The target was the cyanophage baseplate Pam3 plug gp18 domain-containing protein, or possibly one domain of it: MNLQEIPLTPNNQHFSITLAGQLLNMRIIWRDAAGWVMDLMNSADEVLISGAPLVPGVDLLAQYKHLGIKGALVVAVENTAEQYPSKTNLGLASHLYFIPESP

The starting binder was a nanobody (VHH): QVQLVESGGGSVQAGGSLRLSCAASGYTSSLVFMAWFRQAPGKGDERVAVILTGSDVTNYADSVKGRFTISQDNAKNTVYLQMNSLKPEDTALYYCASFRPRYGSSEFDNWGQGTQVTVSS

Folding the sequences together gives this model.
Amino acid sequence: MNLQEIPLTPNNQHFSITLAGQLLNMRIIWRDAAGWVMDLMNSADEVLISGAPLVPGVDLLAQYKHLGIKGALVVAVENTAEQYPSKTNLGLASHLYFIPESP
Amino acid sequence: QVQLVESGGGSVQAGGSLRLSCAASGYTSSLVFMAWFRQAPGKGDERVAVILTGSDVTNYADSVKGRFTISQDNAKNTVYLQMNSLKPEDTALYYCASFRPRYGSSEFDNWGQGTQVTVSS
Repeated sequence: MNLQEIPLTPNNQHFSITLAGQLLNMRIIWRDAAGWVMDLMNSADEVLISGAPLVPGVDLLAQYKHLGIKGALVVAVENTAEQYPSKTNLGLASHLYFIPESP
Repeated sequence: QVQLVESGGGSVQAGGSLRLSCAASGYTSSLVFMAWFRQAPGKGDERVAVILTGSDVTNYADSVKGRFTISQDNAKNTVYLQMNSLKPEDTALYYCASFRPRYGSSEFDNWGQGTQVTVSS
């Protein structure tokens, strides 16, 4: 049983991803004051989560358990010098992980 | 190199409690994934709990939810597993593992030797 890294780059991006067997679309966009922000959509591009900032050390799905995505979605940063996903470190020194629930 | 040493295992009757400890050396207070795994006789490994240290993010297997609690003492570089309402099915070798976020890997890469937990009916 492993963590699943969602590979990111330090660019605005939109891609398909499977989390806990559920096919989703994810969009990551840099916003000036908010930093990197995530939208999560179902496979038909209907919005499930809008505007969730990539904040380290919290479960990004904590307020969305009703969506039935079985696991936690977490940002972690490698280097103590940078404690937040920066415009340039996304996917390099900052990472997005999905922690699937064990059955 | 992170080294992990488990302690606190033992024998207990069903309904009892134990607290396991996983002392880590060599890691800093940076965010690190720490997990407890167990291996029962004739079964594969089961991840029972995960914590992202320095945060409140935890995750539990369904088989232990409401009975087990993972926690941390960052000052001691130690992660705990409080096991309550123990059942014979919880009998296993319990071991901890760690993963420091880094580019190119998402697998737990440091493992302890384990501590035996035996629950008798």

The site comprised a face of β-strands bearing the target's A76, Y97 and I99, together with nearby loops, the N-terminal segment around L3 and the C-terminal tail around E101. All three of the nanobody's complementarity-determining regions (CDRs) met this surface, and its framework reached the tail. Residues are numbered sequentially along each chain, without an antibody numbering scheme.

None of these nanobodies was made or assayed, and every structure and binding effect is a prediction. Each round introduced mutations into the parent, the best binder up to that point.

Round 1 made the mutation R102->E in CDR3, where the arginine only grazed the target's E5, E78, H95 and Y97. Predicted binding was much weaker. The glutamate's backbone formed a hydrogen bond with Y97, but the binder's Y103 lost its bond to E78 and its S106 lost contact with Y97. Reversing the charge near two target glutamates probably introduced repulsion.

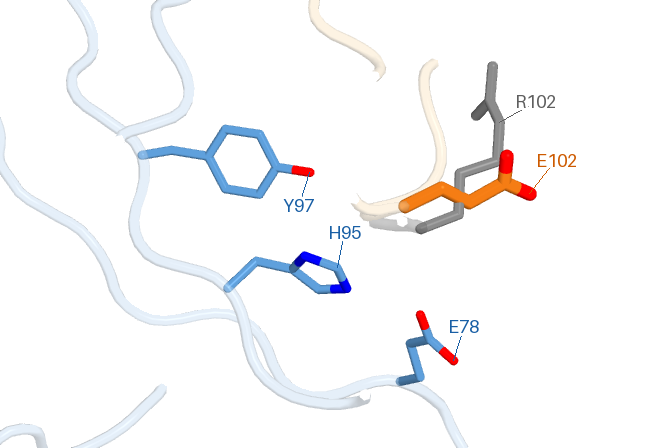
R102->E beside the target's E78, H95 and Y97, with the old side chain gray, the new one orange and target residues blue. Each close-up shows one of several predicted models, with close polar atoms joined by dashes; the discussion ignores those that don't recur across predictions.

Round 2 moved one position along CDR3 with Y103->H. The tyrosine was hydrogen-bonded through its backbone to the target's E78. Predicted binding hardly changed, and the parent was retained. Histidine kept that bond and added another from its backbone to the target's H95, suggesting that the tyrosine ring itself was replaceable.

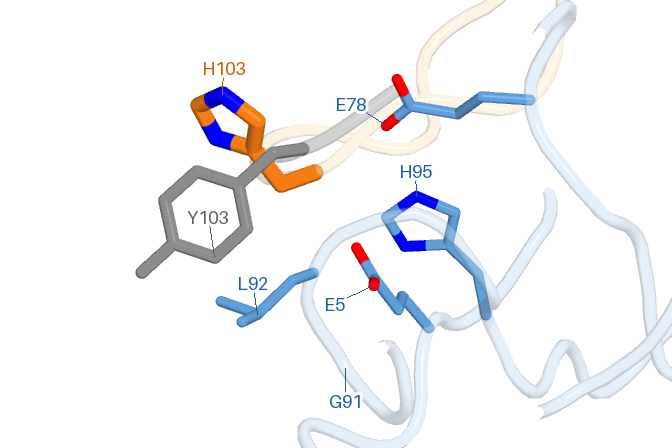
Y103->H among the target's E5, E78, G91, L92 and H95.

Round 3 combined S55->L/Y103->G. The CDR2 serine rested against the target's G57, while the tyrosine made its backbone bond to E78. The pair gave much weaker predicted binding, and the complex could not be modelled reliably. Leucine may have crowded the edge of the site, or glycine may have loosened CDR3, but the two effects could not be separated.

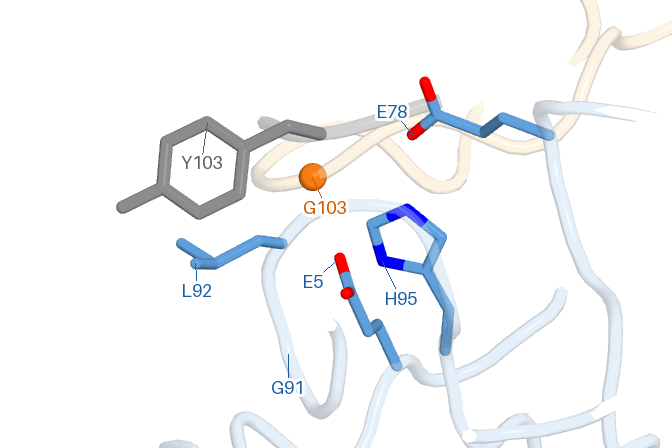
Y103->G near the target's E78, L92 and H95.

In round 4, S55->Y placed an aromatic ring where the serine met the target's G57. Predicted binding weakened. The tyrosine lay against the target's P56 as well as G57, and the binder's L31 gained contact with A76, but S106 drew away from the target's Y97. Accommodating a large group here may have shifted the nanobody at the expense of CDR3.

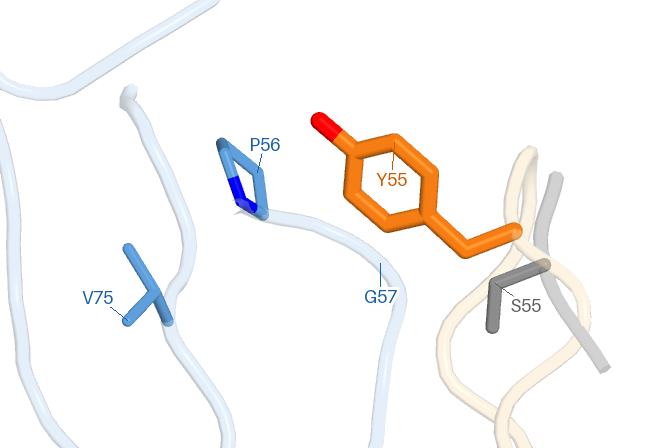
S55->Y with the target's P56, G57 and V75.

Round 5 turned to CDR1 with L31->N. The leucine made only glancing contact with the target's P56, G57, V75 and A76. Predicted binding was stronger, and this variant became the parent. The asparagine was also loosely engaged, now near the target's V77 and N79, so the contacts offered no clear explanation. A polar amide may simply have suited a partly exposed position better than a poorly buried hydrocarbon.

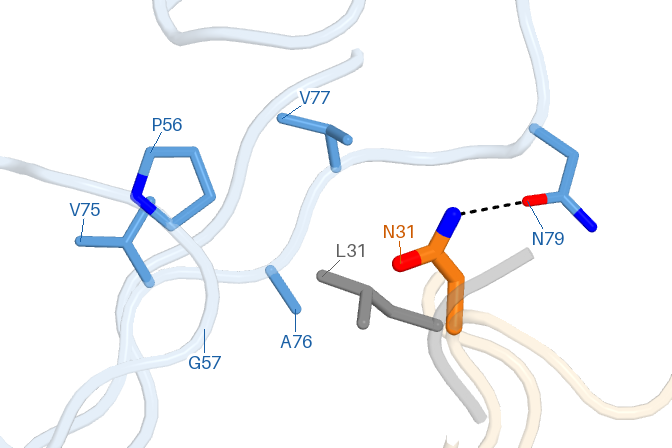
L31->N with the target's P56, G57, V75, A76, V77 and N79.

Round 6 introduced F33->Y/Y103->L. The CDR1 phenylalanine sat in a hydrophobic patch formed by the target's L3, A76, Y97 and I99, and the tyrosine touched L92 while bonding to E78. Predicted binding was far weaker, with no dependable arrangement of the two proteins. A hydroxyl in that patch could have been costly, as could the loss of the ring at 103, and this round did not distinguish them.

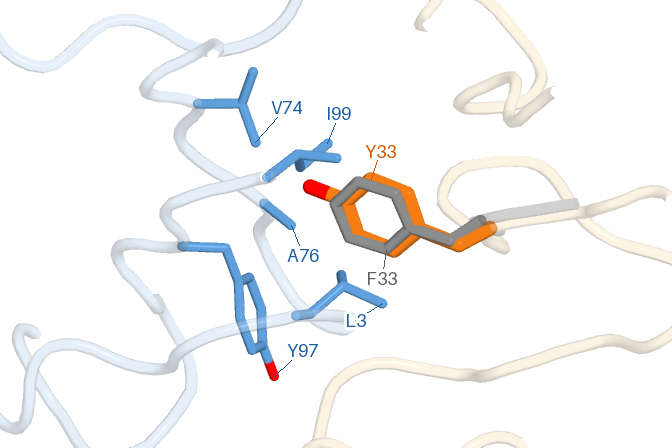
F33->Y amid the target's L3, V74, A76, Y97 and I99.

In round 7, R102->F replaced the arginine that brushed the target's E78, H95 and Y97. The result was much weaker predicted binding. The new ring leaned on E78 and the binder's V50 reached the target's I99, but S106 lost its hold on both L3 and Y97. Since neutral and acidic replacements had both fared badly, the arginine's positive charge plausibly mattered in this acidic neighborhood despite its sparse contacts.

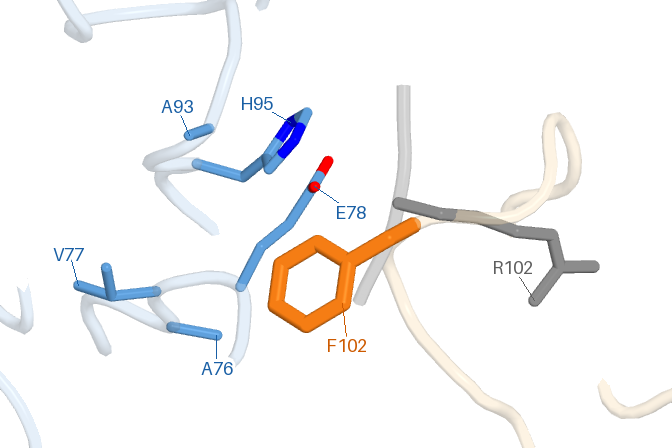
R102->F near the target's A76, V77, E78, A93 and H95.

Round 8 changed CDR3 at two positions, S105->Y/F108->L. The serine lay at the fringe of the target's E5 and Y97, and the phenylalanine rested on L3. Predicted binding became weaker. Neither new side chain kept a consistent contact with the target. The binder's S106 released L3 and Y97, while its A35, R47 and F99 picked up the target's M1 or N2. The target's N-terminus seemed to have rearranged, though either mutation could have been responsible.

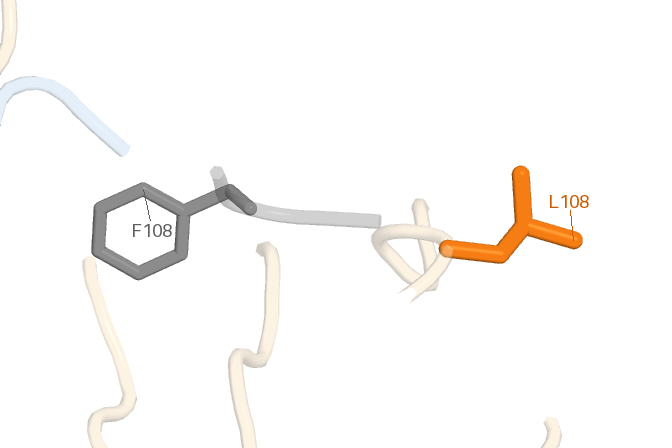
F108->L, with the old binder laid onto the new pose and no target residue close enough to be drawn.

Round 9 made F108->Y alone, adding a hydroxyl to the ring that lay against the target's L3. This variant had weaker predicted binding than the parent. The tyrosine only skimmed L3, and the binder's S106 lost Y97, although its T28 gained a hydrogen bond to the target's N79. The more polar ring apparently sat less well against the leucine.

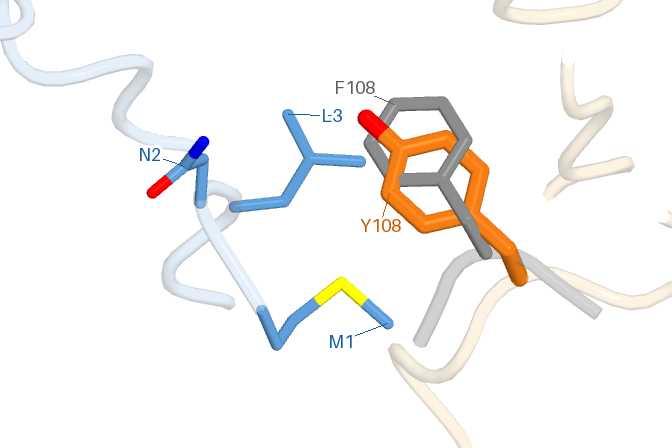
F108->Y beside the target's M1, N2 and L3.

Round 10 introduced N59->Y in CDR2, where the asparagine touched the target's I99. Predicted binding fell sharply. Yet the tyrosine met the target's G71, I99 and E101 and hydrogen-bonded to E101, while the binder's S106 slipped off L3. These contacts did not readily explain so large a loss, though a rigid ring may have fitted only by straining the interface elsewhere.

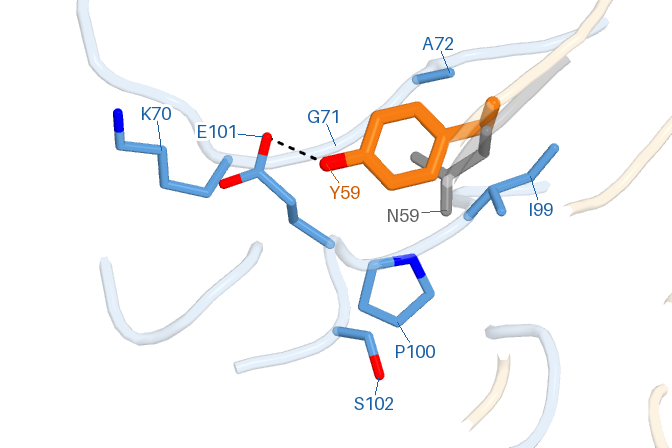
N59->Y with the target's G71, A72, I99 and E101.

In round 11, F99->M exchanged the CDR3 ring that covered the target's L3 and Y97 for a flexible hydrophobic chain. Predicted binding stayed about level, and the mutation was not carried forward. Methionine preserved both contacts. The binder's S106 lost L3 and Y97, while its F33, L52 and G104 gained the target's V74, A76 and E5, respectively. The gains and losses may have balanced, with nonpolar bulk mattering more than aromaticity at this position.

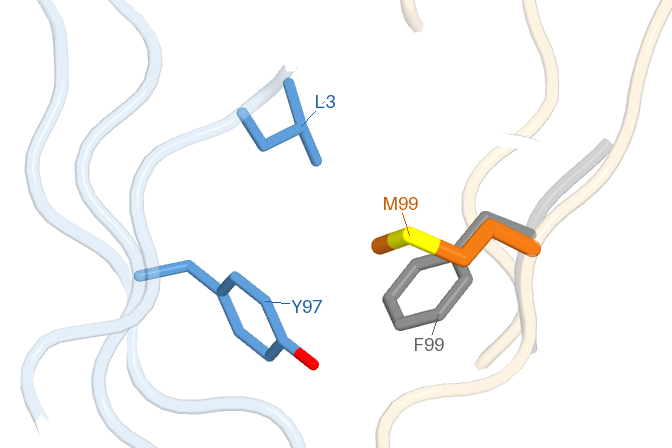
F99->M with the target's L3 and Y97.

Round 12 made Y103->R, replacing the tyrosine that touched the target's L92 and bonded to E78. Predicted binding strengthened, making this the new parent. Arginine kept the L92 contact but gave up the bond to E78. The backbones of the binder's G104 and S105 now hydrogen-bonded to the target's E5, and its L52 met A76. No salt bridge appeared, but a positive charge near E5 and E78 may have helped the loop settle.

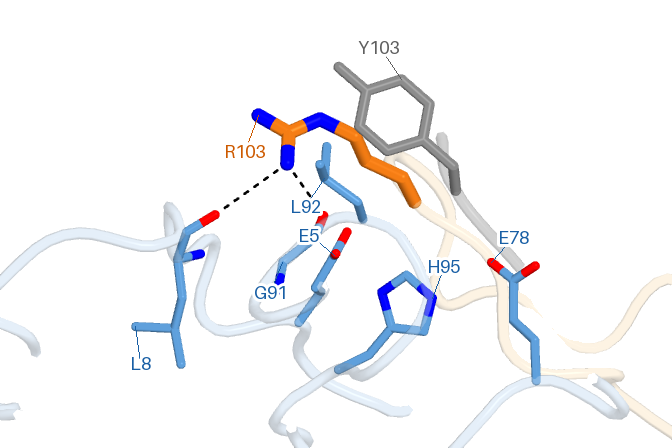
Y103->R among the target's E5, L8, E78, G91, L92 and H95.

Round 13 paired N59->R/S105->G. The asparagine touched the target's I99, and the serine's backbone bonded to E5. Together they gave stronger predicted binding, and both passed into the parent. Arginine formed salt bridges with the target's D59 and E101, hydrogen-bonded to the backbone of G71 and lay along G71, A72 and I99. Glycine preserved the bond to E5. In the framework, F37 and R47 engaged the target's N2, while R47 lost bonds to M1 and S102, and CDR3's S106 lost a backbone bond to L3. A flexible cation seemed better matched than tyrosine to the flanking acids, although its contribution was not isolated from the glycine's.

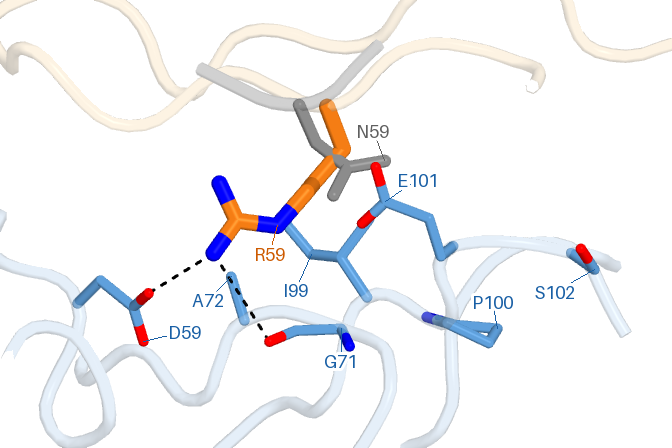
N59->R with the target's D59, G71, A72, I99 and E101.

Round 14 introduced F108->E, at a ring that now rested against the target's N2. Predicted binding was much weaker. Glutamate touched the target's M1 and bonded to its backbone, and the binder's F33, A35 and R47 also engaged M1. Meanwhile F37 lost the target's N2, and R47 lost E101 and P103. As with the other replacements here, removing the plain phenyl ring seemed to disturb the seating of the target's N-terminus.

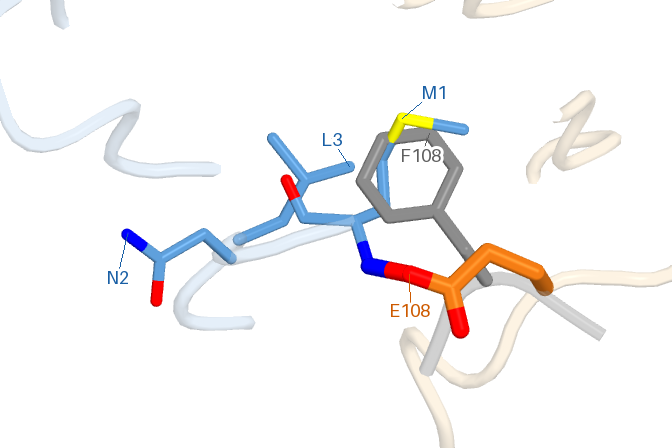
F108->E beside the target's M1, N2 and L3.

In round 15, F33->Y was made on its own, at the ring surrounded by the target's L3, V74, A76, Y97 and I99. The added hydroxyl left predicted binding far weaker. Tyrosine kept the same neighbors, and the binder's S106 and E107 gained hydrogen bonds, but its R47 lost contacts with the target's N2 and E101 and its V50 lost I99. The likely cost was burying a polar group without a partner, which may also have contributed in round 6.

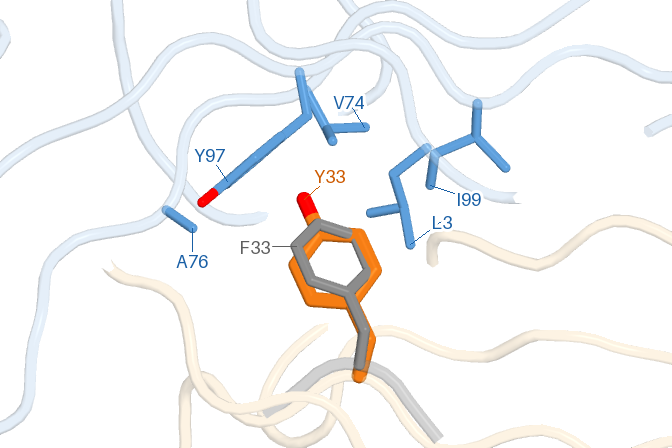
F33->Y in the patch formed by the target's L3, V74, A76, Y97 and I99.

Round 16 combined R59->N/R102->K. The binder's R59 bridged the target's D59 and E101 and contacted G71, A72 and I99, while R102 bonded through its backbone to Y97. Weaker predicted binding followed. Lysine preserved the backbone bond and the charge, whereas asparagine merely touched I99 and E101, and the framework's contacts with the target's termini shifted. The lost salt bridges were the likelier cause, but a penalty from lysine could not be excluded.

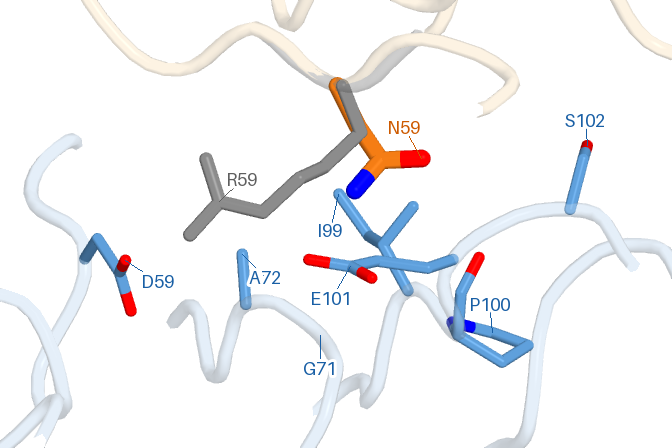
R59->N with the target's D59, G71, A72, I99 and E101.

Round 17 made R100->H in CDR3, where the arginine had only a marginal contact with the target's N79. Predicted binding was essentially unchanged, and the parent stood. Histidine was just as loosely associated with N79, suggesting that this side chain contributed little to recognition.

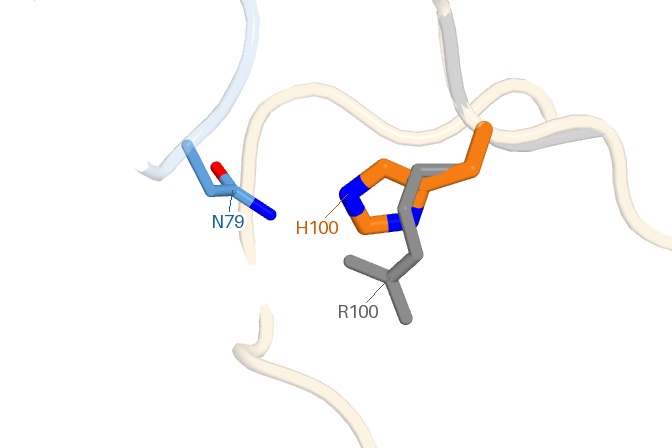
R100->H near the target's N79.

The best design was the parent established in round 13, carrying L31->N/N59->R/Y103->R/S105->G. Its interface was modelled with confidence, and its predicted binding was much stronger than that of the starting nanobody: QVQLVESGGGSVQAGGSLRLSCAASGYTSSNVFMAWFRQAPGKGDERVAVILTGSDVTRYADSVKGRFTISQDNAKNTVYLQMNSLKPEDTALYYCASFRPRRGGSEFDNWGQGTQVTVSS

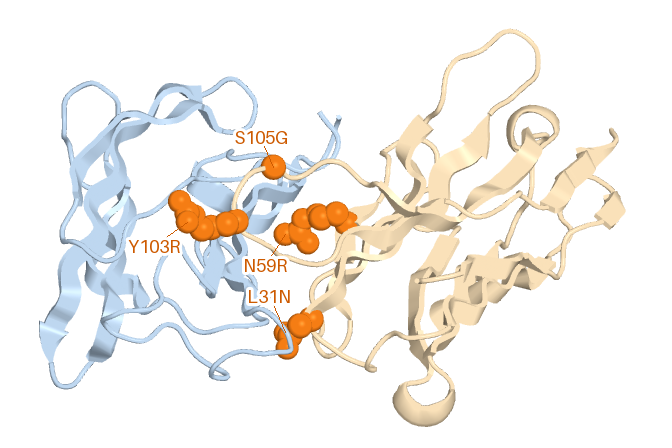
The whole final complex, with the target pale blue, the binder pale orange and the side chains that differ from the start shown as orange spheres.

The predictions favored a binder with a nonpolar center and positive charge around it. At the center, F33, V50, L52, F99 and P101 covered the patch formed by the target's L3, V74, A76, Y97 and I99. Position 33 called for phenylalanine without an added hydroxyl, whereas 99 also accepted methionine. Phenylalanine was likewise preferred at 108, beside the target's N-terminus.

Around that center, the favored design had arginine at 59, between the target's D59 and E101, and at 102 and 103, near its E5 and E78. The backbone of the binder's G104 and G105 held the target's E5, S106 lay against L3 and Y97, and the framework's R47 and K65 held the C-terminal tail. At the rim, asparagine was preferred to leucine at 31, and serine to tyrosine at 55.

The predictions argued against glutamate or phenylalanine at 102, tyrosine at 33, 59 or 108, and glutamate at 108. Extra local contacts were a poor guide, since several variants that gained them had weaker predicted binding, often as S106 drew away from the target's L3 or Y97.